# Mutations at the interface of a nanobody and a cyanobacterial response regulator

Target, a two-component system response regulator from Cyanobacteriota: MTKRILIVDDEEDIRDVVRVSIEEFAGWLAMTAASGGEGLQIARTEALDVILMDISMPDMDGFQMCEALKADTQTQNIPVVVLTAKALQGDSDRFAKLDVAGVITKPFNPITVWRQVAEIMDWSV

Starting nanobody (VHH): QLQLVESGGGLVQAGGSMRLSCAASRNIFILIMGWHRQAPGKQRELVAKILFRFIKYADSVKGRFTISRDNTKNTVYLQMNSLKVEDTAVYYCAALLFDTLERYWGQGTQVTVSS

This is the structural model for those sequences.
Amino acid sequence: MTKRILIVDDEEDIRDVVRVSIEEFAGWLAMTAASGGEGLQIARTEALDVILMDISMPDMDGFQMCEALKADTQTQNIPVVVLTAKALQGDSDRFAKLDVAGVITKPFNPITVWRQVAEIMDWSV
Amino acid sequence: QLQLVESGGGLVQAGGSMRLSCAASRNIFILIMGWHRQAPGKQRELVAKILFRFIKYADSVKGRFTISRDNTKNTVYLQMNSLKVEDTAVYYCAALLFDTLERYWGQGTQVTVSS
Repeated sequence: MTKRILIVDDEEDIRDVVRVSIEEFAGWLAMTAASGGEGLQIARTEALDVILMDISMPDMDGFQMCEALKADTQTQNIPVVVLTAKALQGDSDRFAKLDVAGVITKPFNPITVWRQVAEIMDWSV
Repeated sequence: QLQLVESGGGLVQAGGSMRLSCAASRNIFILIMGWHRQAPGKQRELVAKILFRFIKYADSVKGRFTISRDNTKNTVYLQMNSLKVEDTAVYYCAALLFDTLERYWGQGTQVTVSS
């Protein structure tokens, strides 16, 4: 089954790396958003198997997007995997309250990051 | 840690062609490699980048420039065709390492396009 992935990150190079990993090495379909607002619009209109979301900076847009996804019956069941920088100590309480499927730490290996997604999601690859 | 050495710049007539090379001191297979340029008084801008088979060009060079890589030589190339005076700039090779999130730059090579 071709998985359908939305990547939400304000950094273009990170979006490009994850997109390439998803498309070239996993053979899945990748969609991208540069902001939480754009990501919400896509999540409400596209069938998605997982959202990879960057909230590694204290970006209210990223945290707000995750909360909005969980509050909307159309998107509340879409699993979220957080892409995060190593040092998140200032936001640890906010992360604990997010109902996310898992966490992938930046930096990540572009050849294998799709495997980390598959492991978190318990997908057969 | 990573050194990038550009070569191939110089003076060229408008409408001509030129090929830039960027030799890296280590394996580039998993790196985003690219070319940026900076004209006098302007900000540095992306020209082209490559990661595996993913390639992106600035609109201003699309159809005229071709980025490529030779992973066995750890070298990235920029073939520049149909050169215009506005392509005059210092061209920088760049690499992004994802294990450290660090971007490395070469020292740059001057490309001058004369009318």

The target site has a helical part, where acidic Glu12, Asp13, Asp16 and Glu24 accompany nonpolar Ile14, Val17, Val20 and Phe25, along with Arg19 and Ser21. Loop residues Lys106, Pro107, Phe108, Pro110 and Ile111 complete it. Numbering is sequential along each chain and follows no antibody scheme.

All structures and binding effects are computed, not measured. Each step mutates the template, meaning the best nanobody so far.

## 1. Lys49His/Leu101Gln

Binder Lys49 in CDR2 forms salt bridges with target Glu12, Asp13 and Asp16, while Leu101 in CDR3 rests against target Pro107. In the prediction, the mutant looks like a step backward. It cannot be placed reliably, so lost charge pairing and lost nonpolar contact are only possible explanations.

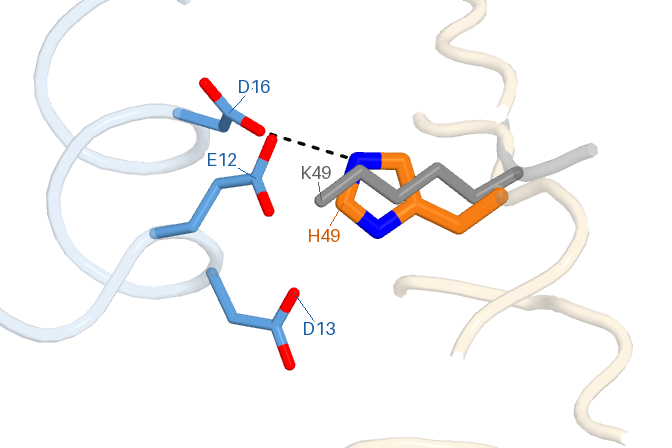
Lys49His beside target Glu12, Asp13 and Asp16, with the old side chain gray, the new one orange and target residues blue. Only one of the repeated predictions is pictured each time, with dashes for its possible hydrogen bonds; the text follows the consensus of the predictions, so the two can differ.

## 2. Leu51Lys/Phe54Lys

In CDR2, Leu51 covers target Val17 and Val20, and Phe54 meets target Asp16 and Val20. When modeled, the two lysines appear to impair binding. No dependable geometry emerges, but burying charges against valines is probably costly despite the nearby acids.

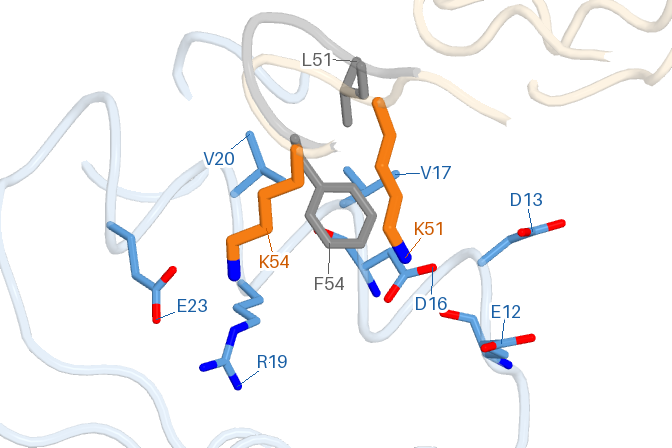
Leu51Lys/Phe54Lys laid onto the template's pose, near target Asp16, Val17 and Val20.

## 3. Phe54Val/Phe98Lys

Binder Phe54 lies against target Asp16 and Val20, and Phe98 in CDR3 against target Val17 and Pro110. Under these mutations, predicted affinity goes down. The new contacts are uncertain, though removing both rings plausibly leaves nonpolar surface poorly covered.

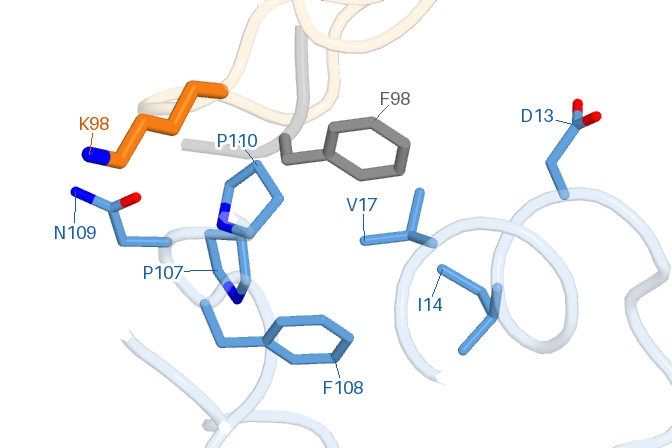
Phe98Lys laid onto the template's pose, near target Ile14, Val17 and Pro110.

## 4. Ile32Leu/Leu51Tyr

Ile32 in CDR1 touches target Asp13 and Val17, and binder Leu51 touches target Val17 and Val20. Relative to the template, the pair makes the predicted interaction far stronger, and both mutations are carried forward.

Both residues keep those partners, and Tyr51 adds a hydrogen bond to target Ser21. Binder Leu101 gains target Lys106, while binder Phe52 and Leu96 lose target Val20 and Asp13, respectively. Tyrosine may suit this spot by covering the valines while reaching a polar neighbor, although Leu32 may also contribute.

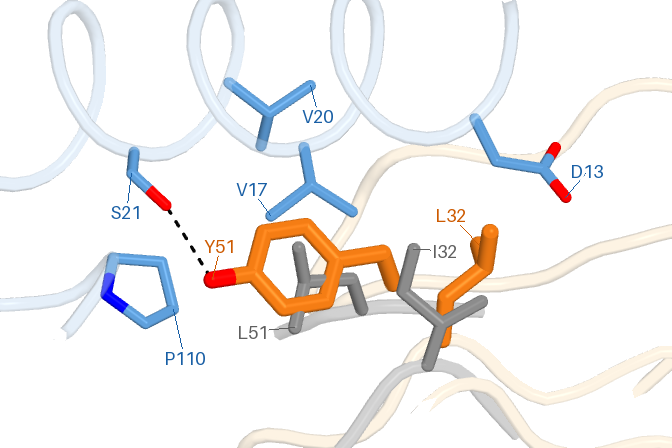
Ile32Leu/Leu51Tyr with target Asp13, Val17, Val20 and Ser21.

## 5. Ile30Asn/Leu101Asp

Ile30 in CDR1 contacts target Ile111, and binder Leu101 contacts target Lys106 and Pro107. The modeled mutant looks about equal to the template, which is retained. Asn30 still meets Ile111, while Asp101 only grazes Pro107, suggesting that neither position strictly requires a hydrophobic residue.

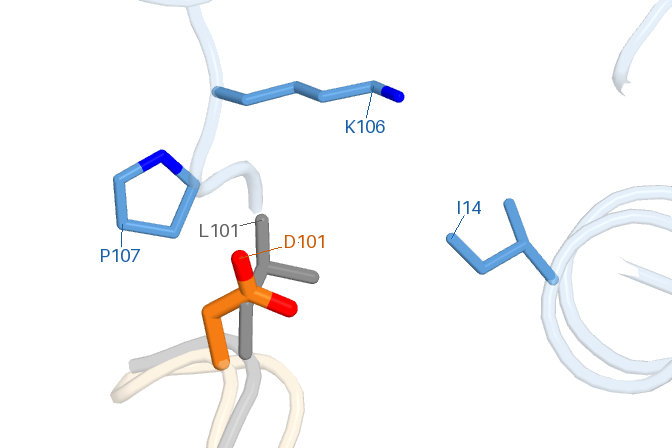
Leu101Asp with target Ile14, Lys106 and Pro107.

## 6. Lys49Tyr/Thr100Ile

Binder Lys49 pairs with target Glu12, Asp13 and Asp16, while Thr100 in CDR3 just brushes target Pro107. As modeled, the mutations appear to impair binding severely. Tyr49 trades the salt bridges for packing against Asp13 and Asp16 and a hydrogen bond to Asp16, and Ile100 stays peripheral. Losing the charge may matter, but this step does not separate the two effects.

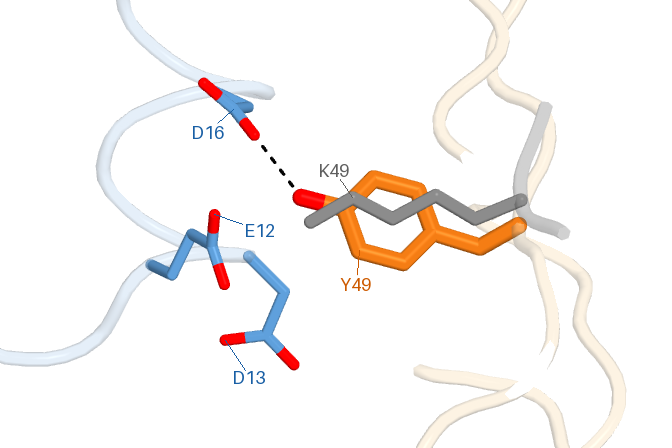
Lys49Tyr with target Glu12, Asp13 and Asp16.

## 7. Tyr51Val/Asp99Phe

Binder Tyr51 engages target Val17, Val20 and Ser21, whereas Asp99 in CDR3 hardly reaches target Pro107. With this pair, computed affinity falls. Val51 retains only Val17, Phe99 remains marginal, and binder Leu101 loses Pro107. Valine is probably too short to replace the ring, and it offers no hydroxyl.

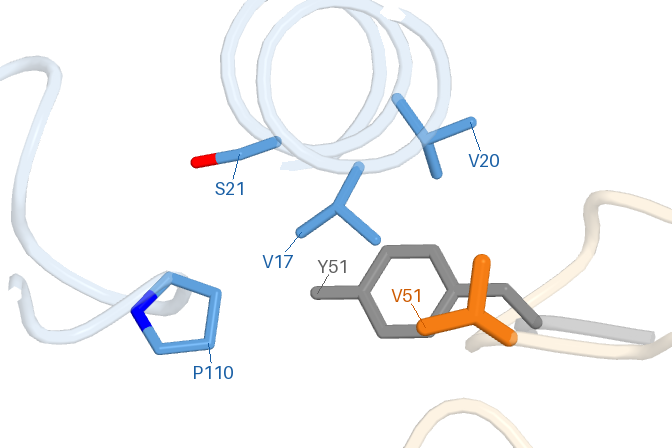
Tyr51Val with target Val17, Val20 and Ser21.

## 8. Leu32Gln/Arg53Thr

Binder Leu32 sits against target Asp13 and Val17, and Arg53 in CDR2 forms a salt bridge with target Glu24. Compared with the template, the predicted interaction is much weaker. Gln32 keeps both contacts and adds a hydrogen bond to Asp13, while Thr53 scarcely reaches Glu24. The new bond may not repay the cost of an amide beside Val17, the lost salt bridge, or both.

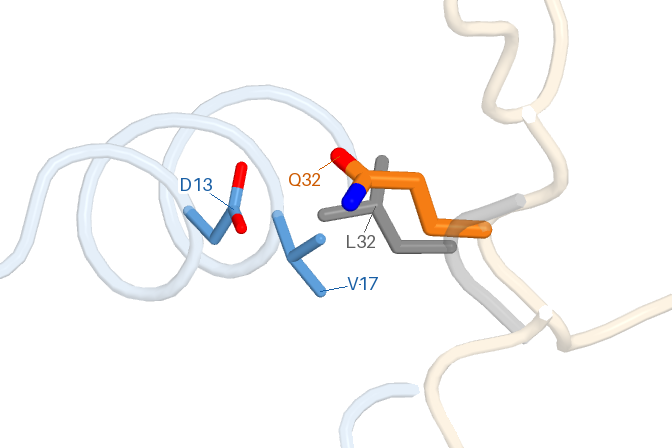
Leu32Gln with target Asp13 and Val17.

## 9. Tyr51Leu/Phe54Asp

Binder Tyr51 spans target Val17, Val20 and Ser21, and binder Phe54 covers target Asp16 and Val20. This mutant looks like a setback in the calculation. Leu51 loses the Ser21 hydrogen bond. Asp54 keeps Val20 and pairs with target Arg19, while binder Lys56 switches from target Glu12 to Asp16, close to the like-charged Arg19. The new ion pair seemingly cannot offset these changes.

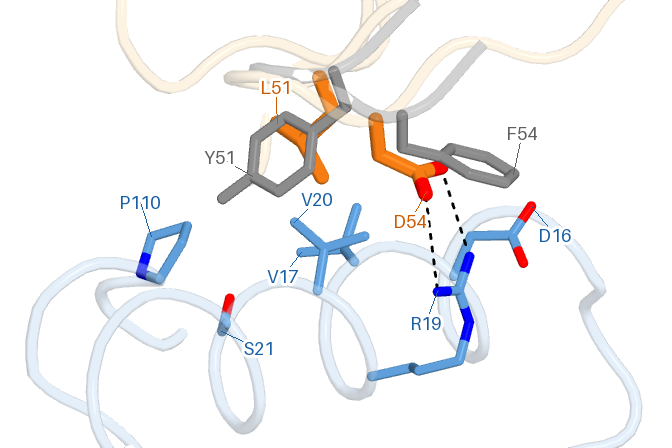
Tyr51Leu/Phe54Asp with target Asp16, Arg19, Val20 and Ser21.

## 10. Lys49Arg/Phe52Met

Binder Lys49 bridges target Glu12, Asp13 and Asp16, and Phe52 in CDR2 leans on target Phe25. The modeled pair appears to weaken binding greatly. Arg49 nevertheless keeps the salt bridges and Met52 still touches Phe25, so the contacts do not explain the loss.

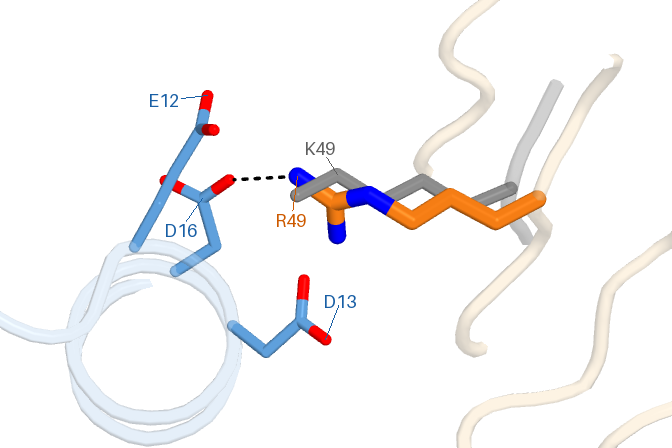
Lys49Arg with target Glu12, Asp13 and Asp16.

## 11. Tyr51Trp/Phe98Ile

Binder Tyr51 contacts target Val17, Val20 and Ser21, and binder Phe98 contacts target Ile14, Val17 and Pro110. Under these mutations, expected affinity drops. Trp51 reaches Pro110 but gives up the Ser21 bond, and Ile98 loses Ile14. Binder Leu32, Phe52 and Leu101 also shed contacts, suggesting that the altered shapes disturb the surrounding fit.

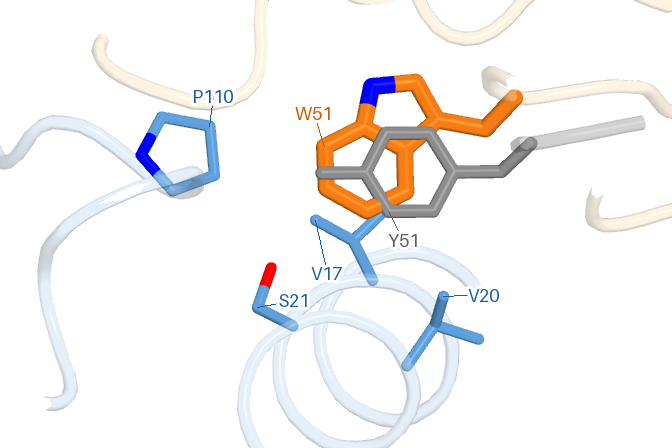
Tyr51Trp with target Val17, Val20, Ser21 and Pro110.

## 12. Lys49Tyr/Phe98Val

Binder Lys49 pairs with target Glu12, Asp13 and Asp16, while binder Phe98 covers target Ile14, Val17 and Pro110. The predicted interaction is neither stronger nor weaker, and the template stays.

Tyr49 again replaces the salt bridges with packing and a hydrogen bond to Asp16, and Val98 loses Ile14. Lys49 thus seems replaceable in some contexts. Thr100Ile may have driven the loss in step 6, or Val98 may compensate here; the contacts do not settle it.

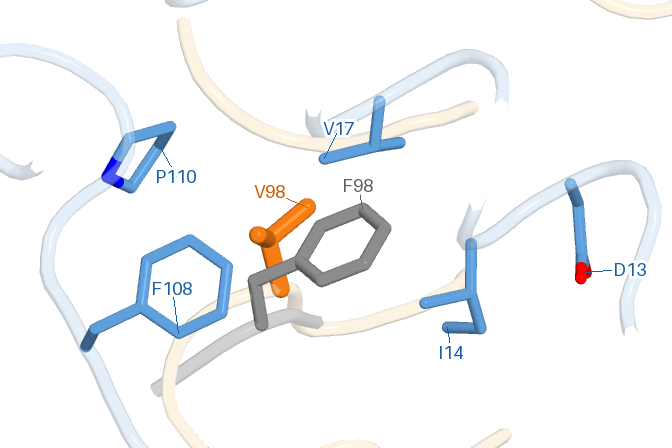
Phe98Val with target Ile14, Val17 and Pro110.

## 13. Leu32Arg/Phe52Ser

Binder Leu32 meets target Asp13 and Val17, and binder Phe52 meets target Phe25. The mutant looks far worse in the prediction, and its placement is unreliable. Arginine may be too long and polar beside Val17, and serine too small to cover Phe25.

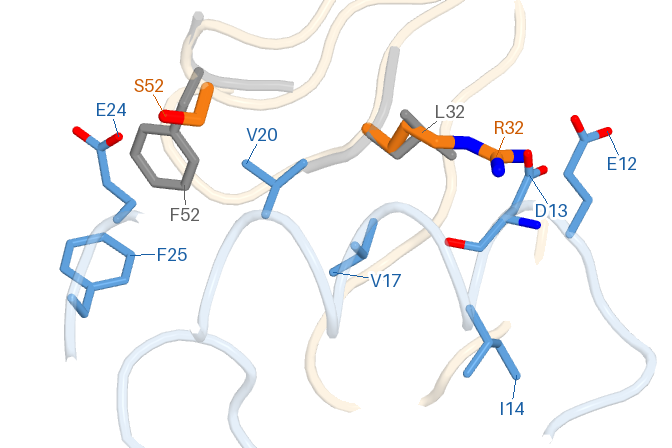
Leu32Arg/Phe52Ser laid onto the template's pose, near target Asp13, Val17 and Phe25.

## 14. Ile30Val/Thr100Ser

Binder Ile30 touches target Ile111, and binder Thr100 skims target Pro107. When modeled, the pair appears to leave binding unaffected, and it is not adopted. Each side chain loses a carbon yet keeps its contact, suggesting that the trimmed groups contribute little.

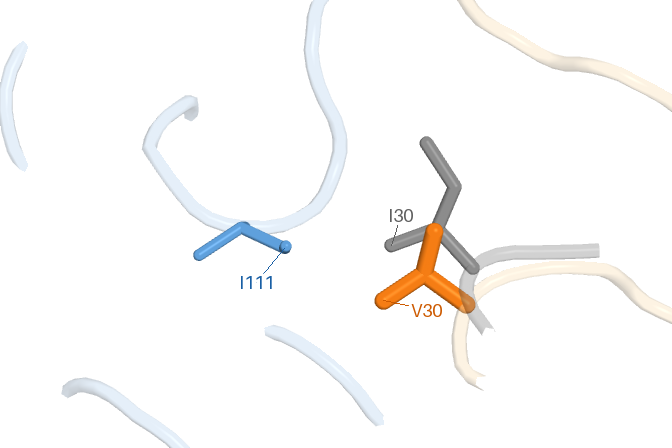
Ile30Val with target Ile111.

## 15. Tyr51Val/Phe98Trp

Binder Tyr51 and Phe98 share target Val17, with the former also meeting target Val20 and Ser21, and the latter target Ile14 and Pro110. With both mutated, predicted affinity declines. Val51 again keeps only Val17, while Trp98 exchanges Ile14 for target Phe108. The parallel with step 7 points toward the missing tyrosine, without clearing Trp98.

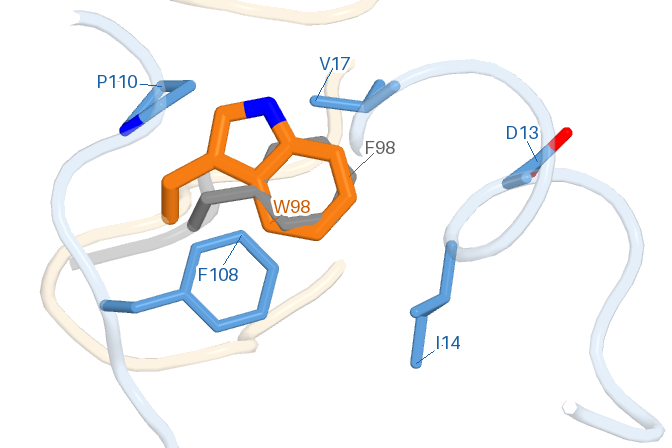
Phe98Trp with target Ile14, Val17, Phe108 and Pro110.

## 16. Phe54Trp/Leu101Met

Binder Phe54 lies over target Asp16 and Val20, and binder Leu101 over target Lys106 and Pro107. Relative to the template, the pair strengthens the computed interaction, and the mutant becomes the new template. Trp54 keeps the same partners, while Met101 touches Pro107 and target Phe108. A broader ring on the helix, a more flexible chain along the loop, or both may improve packing.

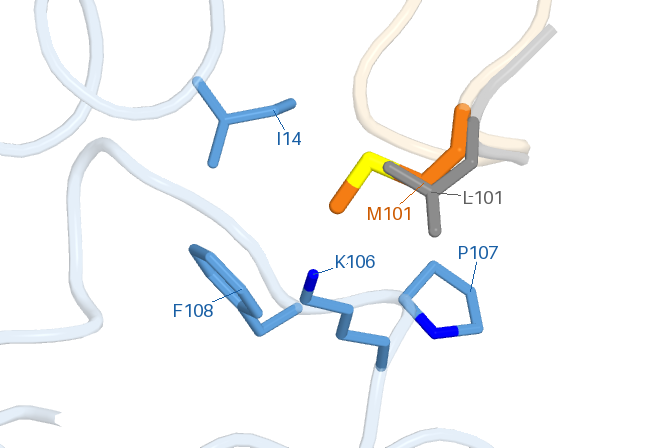
Leu101Met with target Lys106, Pro107 and Phe108.

## 17. Trp54Asn/Phe98Tyr

Binder Trp54 covers target Asp16 and Val20, and binder Phe98 covers target Ile14, Val17 and Pro110. The modeled mutant looks like a large step backward. No trustworthy arrangement is found, but asparagine may leave Val20 exposed, and the tyrosine hydroxyl may fit poorly among nonpolar residues.

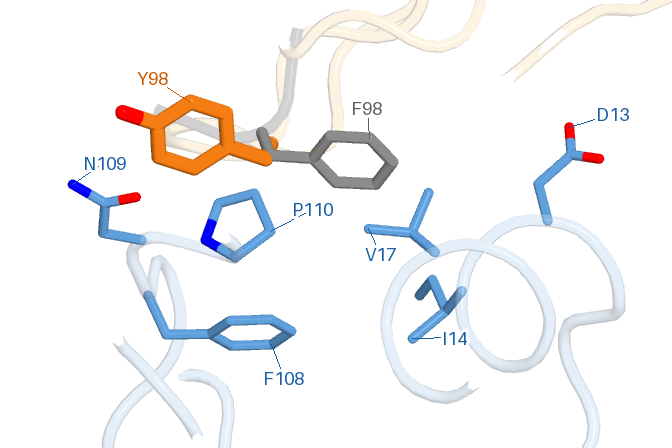
Phe98Tyr with target Ile14, Val17 and Pro110.

## 18. Phe52Leu/Arg103Lys

Binder Phe52 now touches target Phe25 and Ile111, while Arg103 in CDR3 lies against target Asp13 in a salt bridge. As modeled, the mutations appear to enhance binding, and both join the template. Leu52 keeps Phe25 and trades Ile111 for target Glu24, and Lys103 preserves the salt bridge. The smaller side chains may fit more easily, though neither can be credited alone.

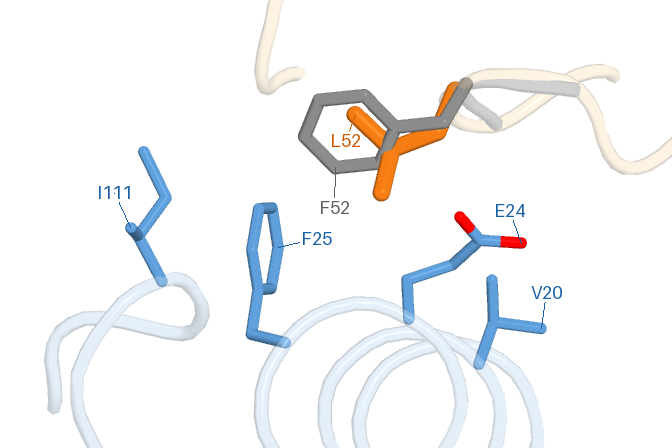
Phe52Leu with target Glu24, Phe25 and Ile111.

## 19. Arg53Ser/Met101Leu

Binder Arg53 pairs with target Glu24, and binder Met101 now contacts target Ile14, Lys106 and Pro107. Under these mutations, predicted affinity holds steady, and the template is kept. Ser53 only grazes Glu24, Leu101 retains just Lys106, and binder Phe98 picks up Ile14. The Glu24 salt bridge seems dispensable here, which casts more suspicion on Leu32Gln in step 8.

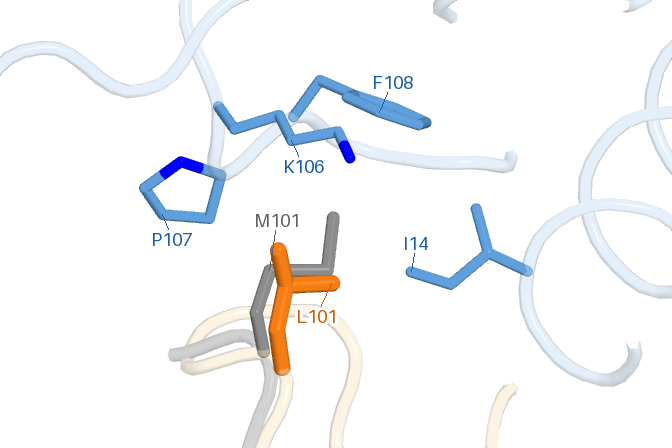
Met101Leu with target Ile14, Lys106 and Pro107.

## The resulting design and what the predictions favor

The best design is the template from step 18: QLQLVESGGGLVQAGGSMRLSCAASRNIFILLMGWHRQAPGKQRELVAKIYLRWIKYADSVKGRFTISRDNTKNTVYLQMNSLKVEDTAVYYCAALLFDTMEKYWGQGTQVTVSS

It carries Ile32Leu/Leu51Tyr/Phe52Leu/Phe54Trp/Leu101Met/Arg103Lys, has a confidently modeled interface, and is predicted to bind far better than the starting nanobody.

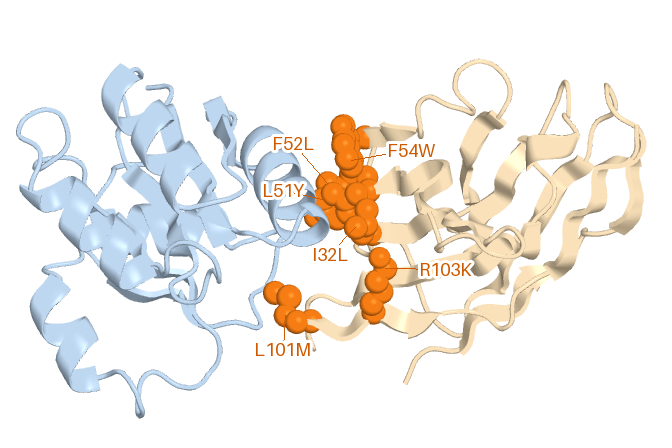
The final complex, with the target pale blue, the binder pale orange and side chains that differ from the start as orange spheres.

The predictions favor nonpolar coverage of target Val17 and Val20 by binder Leu32, Tyr51, a large aromatic at position 54 and a hydrophobic residue at 98. Tyr51 also bonds to target Ser21, and every mutant replacing it fares worse. Around this core, binder Leu52 covers target Phe25 and binder Met101 lies along the target loop. Binder lysines 49, 56 and 103 complement target Glu12, Asp13 and Asp16, although Lys49 is not always required. Binder positions 30, 53 and 101 appear more tolerant.

Because all mutations come in pairs, these preferences are inferences. The predictions disfavor charged or small polar residues at binder positions 32, 51, 54 and 98, even where they gain a hydrogen bond or salt bridge, and favor keeping positive charges around a well-packed nonpolar center.